Client: A phenylalanine stands out on a glycine-rich helix of my target, the tRNA threonylcarbamoyladenosine biosynthesis protein TsaB. What suits the surface around it?

The target sequence is: MSVKILALDTATERCSVALLVGNTVYSRSEIAPRDHTKKVLPMVDEVLKEAGVTLQELDALAFGRGPGSFTGVRIGIGIAQGLAFGADLPMIGISTLAAMAQAAYRLQGLTHVASAIDARMEEVYWGRYVRQEDGSWQAAEAECVIAPALLAQTLTQDDLTQDEQIWATAGTGWDAYPALADLPLQLQTSEVLYPDAQDMAYLAQFELAQGNQVSVEQASPVYLRDTVAWKKLPGRE

The starting 80-residue minibinder is: NKAEDFEKWIEWWSEVIEEEDDEEDRKELVLAVVLVVYKVFKGVKLPEDVKEFVIRMLRENFGEDNEEVEKIIKDIEENQ

In silico complex, binder last:
């Protein structure tokens, strides 16, 4: 039976929905700041209709869990939770930083990606990812929020001595903070600026296969800059 | 129990909306709740507490000037 995963993301400027059915992807995306709510649900209906799949037939509902815009992440999780309640679906949170890594592979075949999102206040959300032979991705370090000027201090000894590994740049942080180009890493540019739900649906299949889906009550964002506490739904399990 | 879970989801959203200080972001959150409720409860009778919550959130955040919102409120009030 083909795996069926719907993903949605509103964490950044791109509003996107994707439905993965086995190896086939149906997707919609649009740059839509402050208009995510009006766009997401019609996009869900469109990809489901195109695939001939009902919401109840899905195996999981994936969402962009951040990091990203505080309000945008909340909108996405809230919509995903409501849909998952309606269809009795487990949920899978996907990193926006990891999704951009998969996008860099999908568009340009890049396997070592340094994702940076402009986090405002002279900081970036930062994460590096390495594509594995099975098509999954491994984080090179824990995701963080950090000032560009301090980021070089986080590099490992292997980074400082591995002069041959080239890292693809992905995300809005690279243009926002030119100082990132001065990192002691070999860099190449990618076309990737924003995460996309189609890459989140791709990543979610690995999470589902590993049993990493969660109940709706357990779904939560990652806010790296943790100035606002997230309240989980009252206990169900 | 799906009905109990959805009521808890509504209560949780009420807290999230009340804690949001930015007026435009709060409107986005309210709209997200309303549109999900419509999708989940399409063609079925809304529980009264869900109906009351949605109408209150719409009126508190959008005002009577919004013709689209007032049409939504009218549709909800007639869902009996």
């Amino acid at each position: 039976m083909s795996v069926k995963i719907l993903a949605l993301d509103t964490a950044t400027e791109r509003c996107s929905v994707a439905l993965l059915v086995g190896n086939t992807v149906y997707s919609r995306s649009e740059i839509a700041p402050r208009d995510h709510t009006k766009k997401v649900l019609p996009m869900v209906d469109e990809v489901l209709k195109e695939a001939g799949v009902t919401l109840q037939e899905l195996d999981a509902l994936a969402f962009g869990r951040g990091p990203g815009s505080f309000t945008g992440v909340r909108i996405g999780i809230g919509i995903a939770q409501g849909l998952a309640f309606g269809a009795d679906l487990p949920m899978i949170g996907i990193s926006t930083l990891a999704a951009m890594a998969q996008a860099a592979y999908r568009l340009q075949g890049l396997t070592h990606v340094a994702s940076a999102i402009d986090a405002r206040m002279e900081e970036v959300y930062w994460g590096r990812y390495v594509r594995q032979e099975d098509g999954s991705w491994q984080a090179a370090e824990a995701e963080c929020v950090i000032a560009p000027a301090l980021l070089a201090q986080t590099l490992t000894q292997d980074d400082l001595t591995q002069d041959e590994q080239i890292w693809a740049t992905a995300g809005t942080g690279w243009d926002a903070y030119p100082a990132l180009a001065d990192l002691p890493l070999q860099l190449q540019t990618s076309e990737v600026l924003y995460p996309d739900a189609q890459d989140m649906a791709y990543l979610a299949q690995f999470e589902l296969a590993q049993g990493n889906q969660v109940s709706v009550e357990q779904a939560s964002p990652v806010y790296l800059r943790d100035t606002v506490a997230w309240k989980k739904l009252p206990g169900r399990e | 129990n799906k009905a109990e879970d959805f009521e808890k989801w509504i209560e949780w959203w009420s807290e999230v909306i009340e804690e949001e200080d930015d007026e435009e972001d709060r409107k986005e959150l309210v709209l997200a709740v309303v549109l999900v409720v419509y999708k989940v409860f399409k063609g079925v009778k809304l529980p009264e507490d869900v109906k009351e919550f949605v109408i209150r959130m719409l009126r508190e955040n959008f005002g009577e000037d919004n013709e689209e919102v007032e049409k939504i409120i009218k549709d909800i009030e007639e869902n009996q």

Consultant: All the structures and binding effects discussed here are computed, and none is measured.

Client: The first mutant changes the binder's K to V at position 8, W to I at 12 and E to L at 28.

Consultant: In helix 1, K8 hydrogen-bonds to the backbone of target G235, and W12 lies against target W230, K231 and L233. In helix 2, E28 contacts target T37 and I75. The modelled interaction gets weaker. No reliable bound arrangement emerges, so the cause is unclear, and the start remains the incumbent, our best so far.

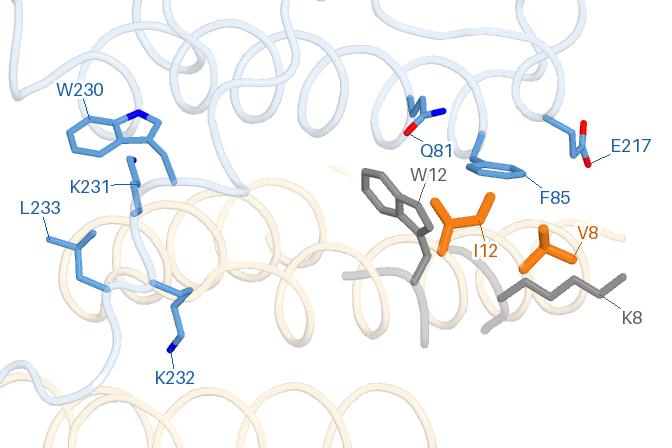
W to I at 12 and K to V at 8 near target W230, K231 and L233, with old side chains gray, new ones orange and target residues blue. Here and below, any dashes link polar atoms that lie close in one sampled model; the discussion ignores those that don't recur across predictions.

Client: What about E to K at position 28 with L to I at 35?

Consultant: Both original residues meet target T37, E28 through hydrogen bonds. The pair is predicted to impair binding. I35 adds target L41, but K28 keeps only the backbone hydrogen bond, and binder D25 loses its salt bridge to target R34. These polar losses may outweigh the added packing.

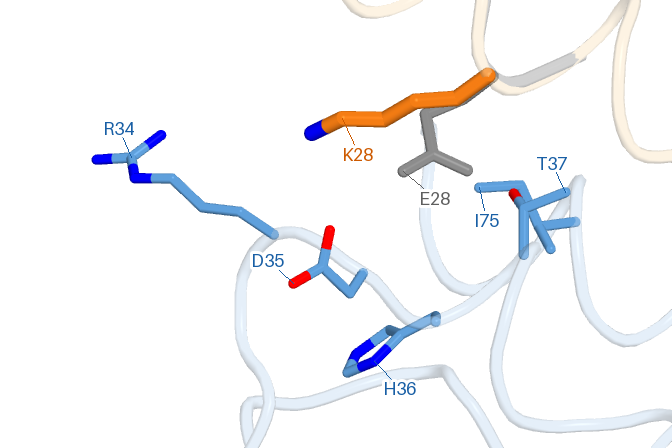
E to K at 28, near target R34, T37 and I75.

Client: And E to N at position 24?

Consultant: E24, in helix 2, only grazes target R34. Predicted binding is about the same, so the incumbent stays. N24 has no lasting contact, and binder D25 loses its bridge to target R34, suggesting that bridge is dispensable.

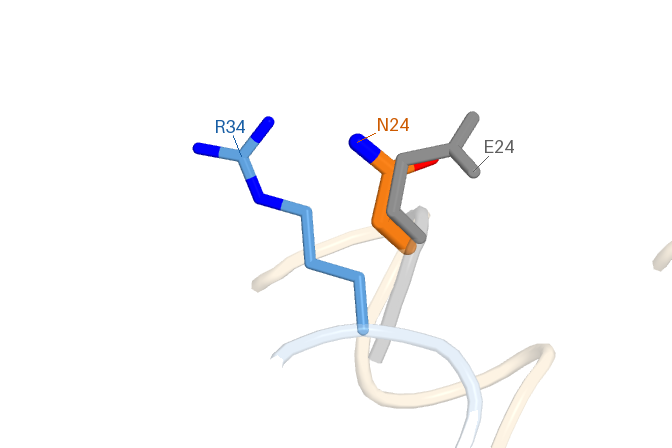
E to N at 24, beside target R34.

Client: W to L at position 12, I to V at 17 and D to A at 25?

Consultant: W12 rests on the target's W230 loop, I17 has no stable contact, and D25 bonds to target R34 and T71. This mutant is predicted to diminish binding. L12 gives up the loop, and A25 touches target T71 without hydrogen bonding. Either loss could contribute.

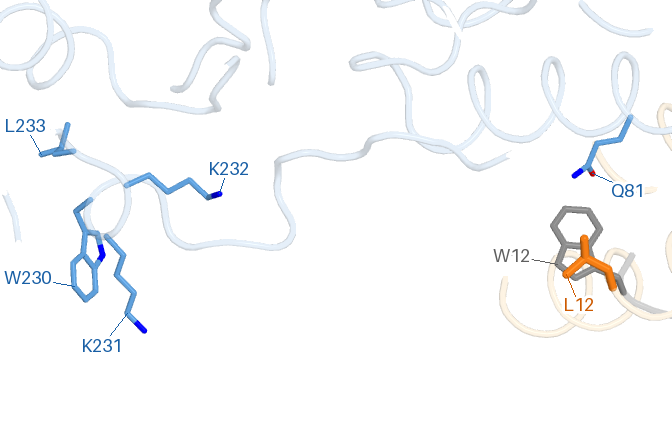
W to L at 12, near target Q81, W230 and L233.

Client: V to R at position 36?

Consultant: V36, in helix 2, sits against target I79 and G82. The modelled interaction gets much weaker, with no dependable placement of the binder. A long, charged side chain probably cannot fit this close, largely nonpolar spot.

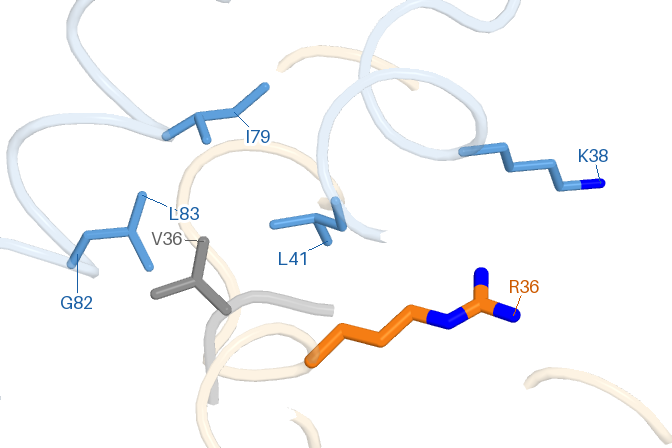
V to R at 36, near target I79, G82 and L83.

Client: V to T at position 36?

Consultant: This replaces the same valine on target I79 and G82, and is predicted to improve binding. T36 keeps both contacts and adds target L83, while binder V16 reaches target R74. Threonine's valine-like shape probably preserves the fit, though its hydroxyl has no evident partner. This becomes the incumbent.

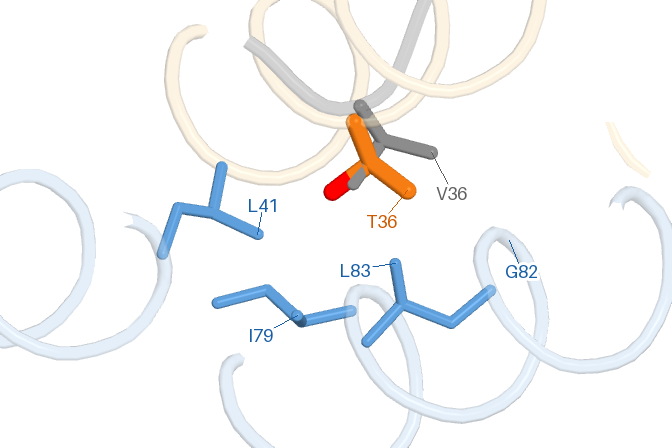
V to T at 36, near target I79, G82 and L83.

Client: D to K at position 5, W to L at 12 and A to M at 32?

Consultant: D5 touches target F85 near the like-charged E217, W12 contacts target W230 and L233, and A32 meets target I79. Together the edits are predicted to boost binding, and all carry forward. M32 spans target I75, G78 and I79, K5 keeps the phenylalanine contact, and L12 only brushes target Q81. Fuller packing and relief of charge repulsion are both plausible, but no edit is isolated.

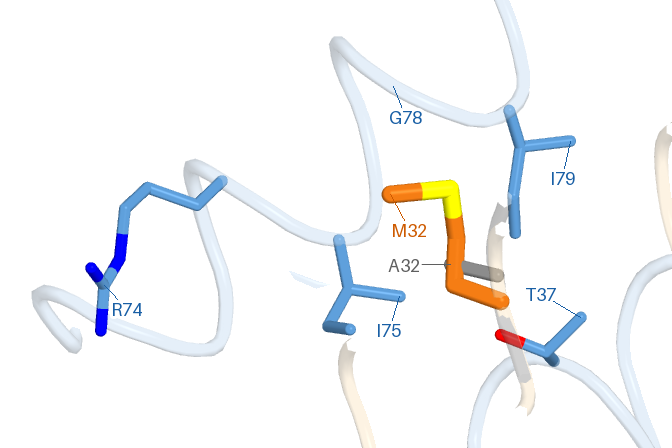
A to M at 32, near target I75, G78 and I79.

Client: K to I at position 8, E to D at 28 and K to D at 39?

Consultant: K8 now has no regular partner, E28 bonds to the backbone of target D35, and K39 contacts target L41 and L83 while pairing with D45. The modelled interaction is essentially unchanged, and the incumbent stays. I8 and D28 contribute little contact, and D39 puts its negative charge near target D45. The contacts don't explain why this is tolerated.

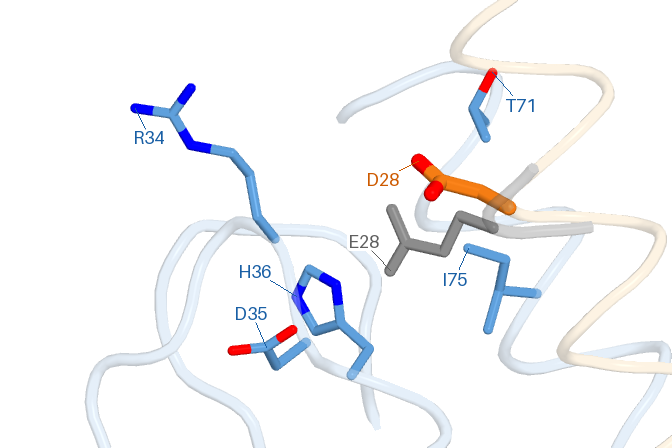
E to D at 28, near target D35, T71 and I75.

Client: L to Q at position 12, E to Y at 15 and D to L at 25?

Consultant: L12 skims target Q81, E15 has no consistent contact, and D25 hydrogen-bonds to target T71. The combination is predicted to impair binding severely. Y15 reaches target L233, but Q12 hardly meets the target, and L25 cannot make the hydrogen bond. That loss may matter, though the edits cannot be separated.

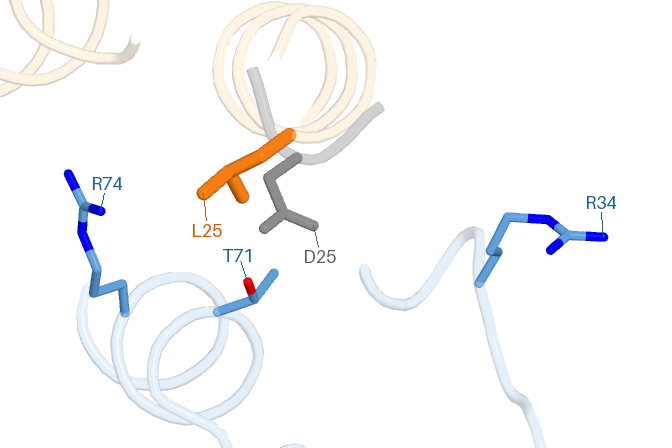
D to L at 25, near target R34, T71 and R74.

Client: K to H at position 39 with V to L at 40?

Consultant: Late in helix 2, K39 forms a salt bridge with target D45, while V40 lightly touches target G82, L83 and G86. The modelled interaction gets stronger, making this the incumbent. H39 contacts target L41 and hydrogen-bonds to target D45, which also gains a bridge from binder K42. L40 reaches target F85. Longer nonpolar reach and rearranged polar pairing may both help.

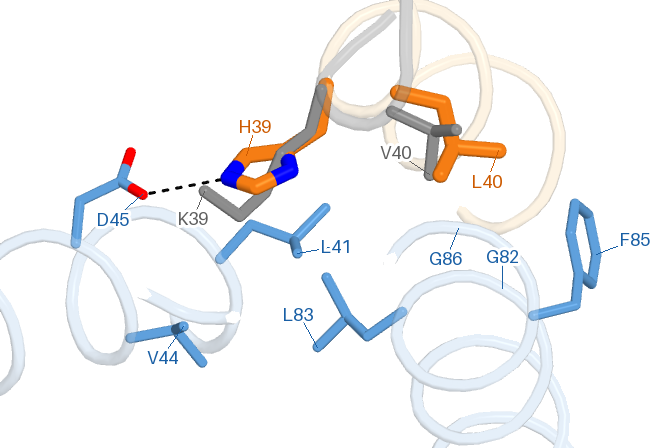
K to H at 39 and V to L at 40, near target L41, D45 and F85.

Client: E to R at position 24?

Consultant: E24 still just skirts target R34. Predicted binding holds level, and the edit is not kept. R24 lies against that arginine, so packing may offset repulsion, or this peripheral position may simply matter little.

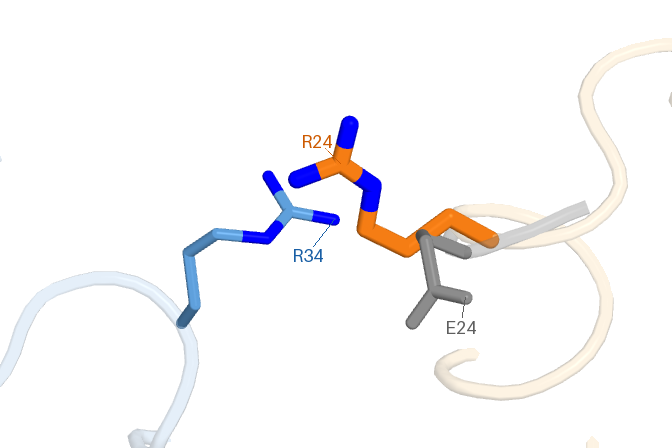
E to R at 24, beside target R34.

Client: W to Q at position 13?

Consultant: W13, in helix 1, nestles among target R74, I77, G78 and W230 and hydrogen-bonds to target Q81. The edit is predicted to diminish binding. Q13 makes only glancing contacts, and binder K8 and L12 lose packing against the target's loop. Glutamine probably cannot replace the broad indole surface.

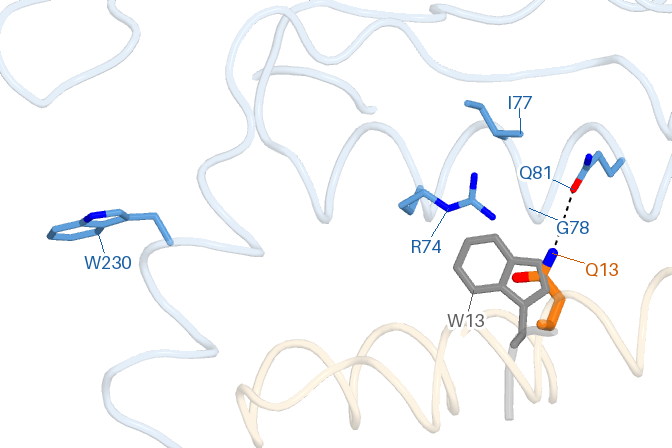
W to Q at 13, near target R74, I77, Q81 and W230.

Client: V to Y at position 54?

Consultant: V54, in helix 3, has no sustained target contact. The modelled interaction weakens. Y54 has none either, yet binder F6 and L40 both lose target F85. The larger ring may disturb the binder's own packing and shift its interface.

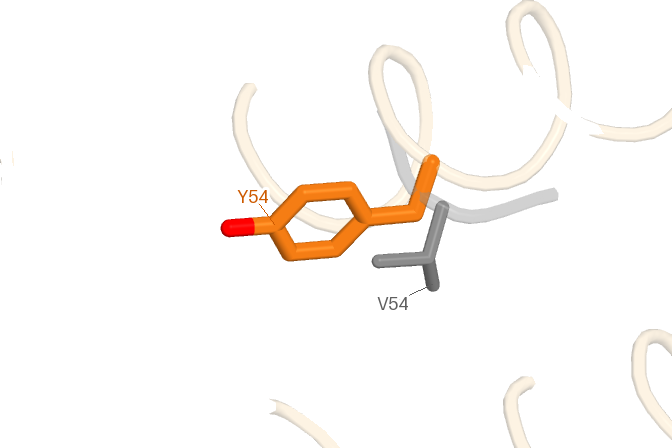
V to Y at 54, with no target residue close enough to draw.

Client: M to P at position 32?

Consultant: M32 covers target I75, G78 and I79. This is predicted to diminish binding sharply. P32 touches target T37, I75 and I79, but binder W9 loses its hydrogen bond to target G78. Proline lacks the backbone hydrogen-bond donor a helix needs, and probably distorts helix 2.

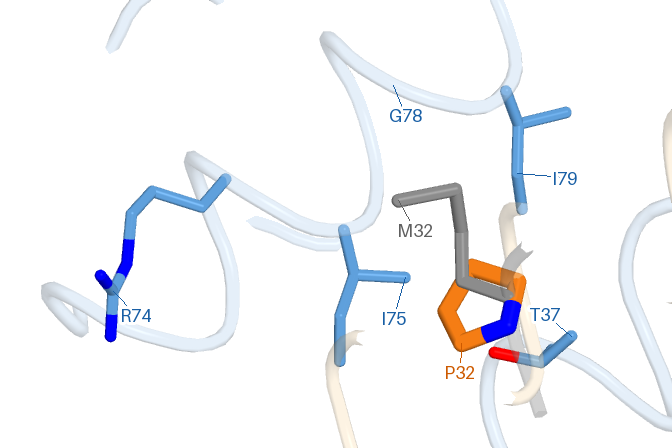
M to P at 32, near target T37, I75, G78 and I79.

Client: E to D at position 15?

Consultant: In this incumbent, E15 in helix 1 pairs with target K231. The modelled interaction stays much the same, so E15 remains. The shorter D15 loses the salt bridge, perhaps cheaply because binder E19 also pairs with that lysine.

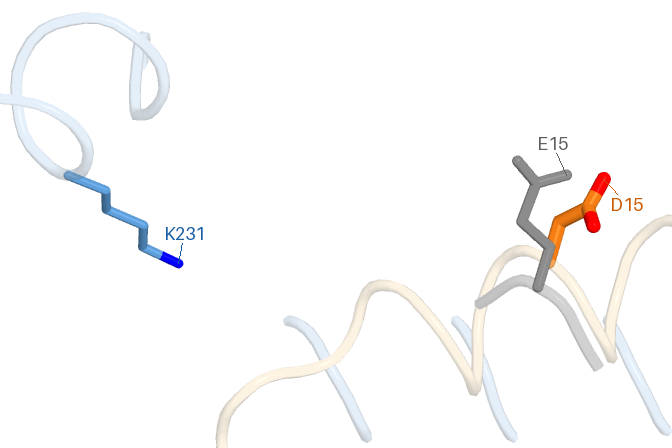
E to D at 15, beside target K231.

Client: W to Q at position 13 with V to G at 44?

Consultant: W13 lies between the target's glycine-rich helix and W230, while V44, in a binder loop, has no steady partner. The pair is predicted to impair binding. Q13 merely brushes target G78 and Q81, and G44 adds no contact. Losing tryptophan is probably explanation enough, given the single edit's result.

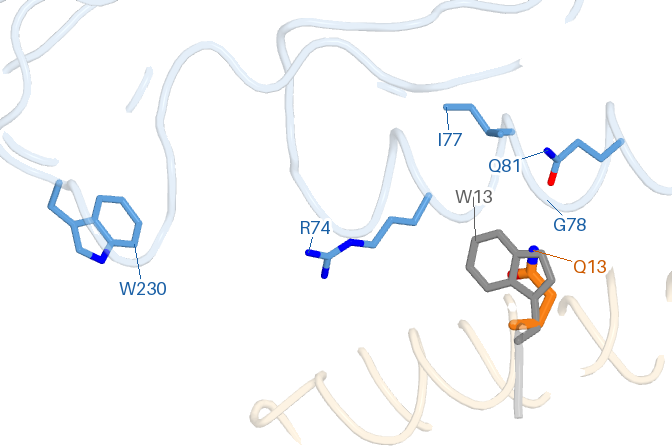
W to Q at 13, near target G78, Q81 and W230.

Client: W to Y at position 9, E to D at 18 and N to I at 61?

Consultant: W9 hydrogen-bonds to target G78 and Q81 and leans on target F85. E18 and N61 have no persistent target contacts. Here the modelled interaction gets weaker. Y9 keeps the first hydrogen bond but loses the second, and binder F6 leaves target F85. That may explain it, although D18 and I61, still without contacts, could act indirectly.

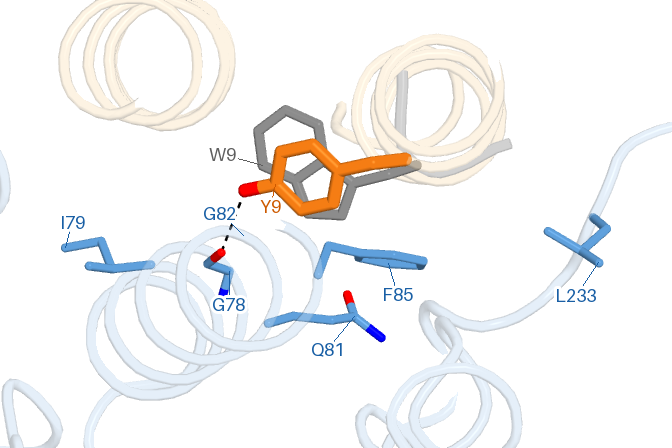
W to Y at 9, near target G78, Q81 and F85.

Client: V to E at position 16 with M to Y at 32?

Consultant: V16 rests against target R74, and M32 against target I75, G78 and I79. The edits are predicted to impair binding greatly, leaving no trustworthy bound structure. A rigid ring may crowd the target helix, or glutamate may suit a packing position poorly.

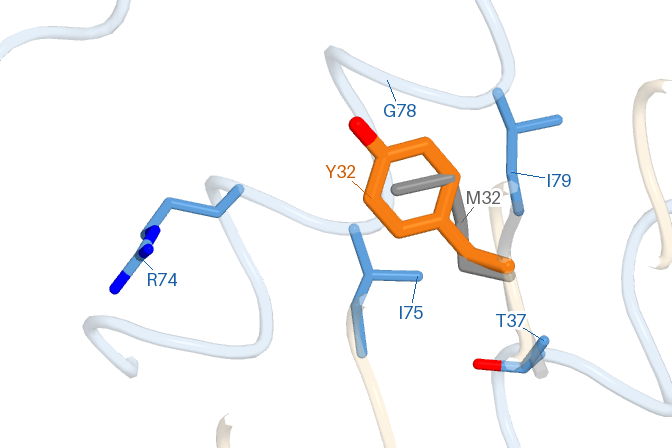
M to Y at 32, near target I75, G78 and I79.

Client: Which design is best overall?

Consultant: The incumbent carrying K5, L12, M32, T36, H39 and L40. Its modelled interaction is far stronger than the start's, and its interface is predicted with confidence.

Its sequence is: NKAEKFEKWIELWSEVIEEEDDEEDRKELVLMVVLTVYHLFKGVKLPEDVKEFVIRMLRENFGEDNEEVEKIIKDIEENQ

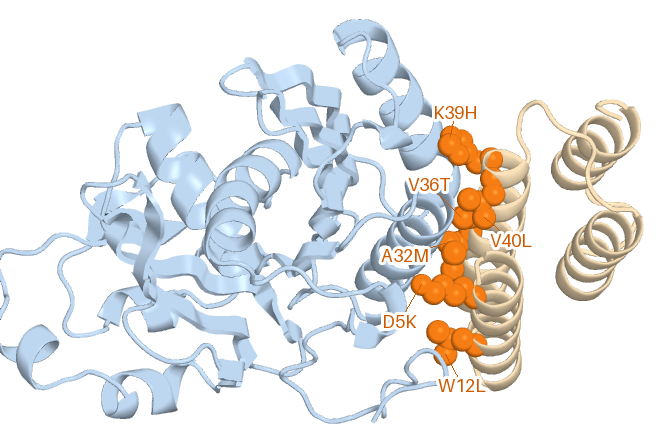
The final complex, with the target pale blue, the binder pale orange and side chains that differ from the start as orange spheres.

Client: So what does this target want from a binder?

Consultant: The predictions favor two helices fitted closely against the target's stretch from R74 to F85, where glycines leave room for large side chains. On the binder, that means tryptophan at 13 and probably at 9, offering both broad packing and hydrogen bonds, and a compact threonine at 36. Flexible methionine at 32, leucine at 40, histidine at 39 and lysine at 5 are favored too, though only as parts of combined edits. Binder D25's hydrogen bond to target T71 looks worth keeping, while positions 15 and 24 appear tolerant.

The predictions disfavor arginine at 36, proline at 32, glutamine at 13 and a bulky ring at 54, even though that last position lies away from the interface.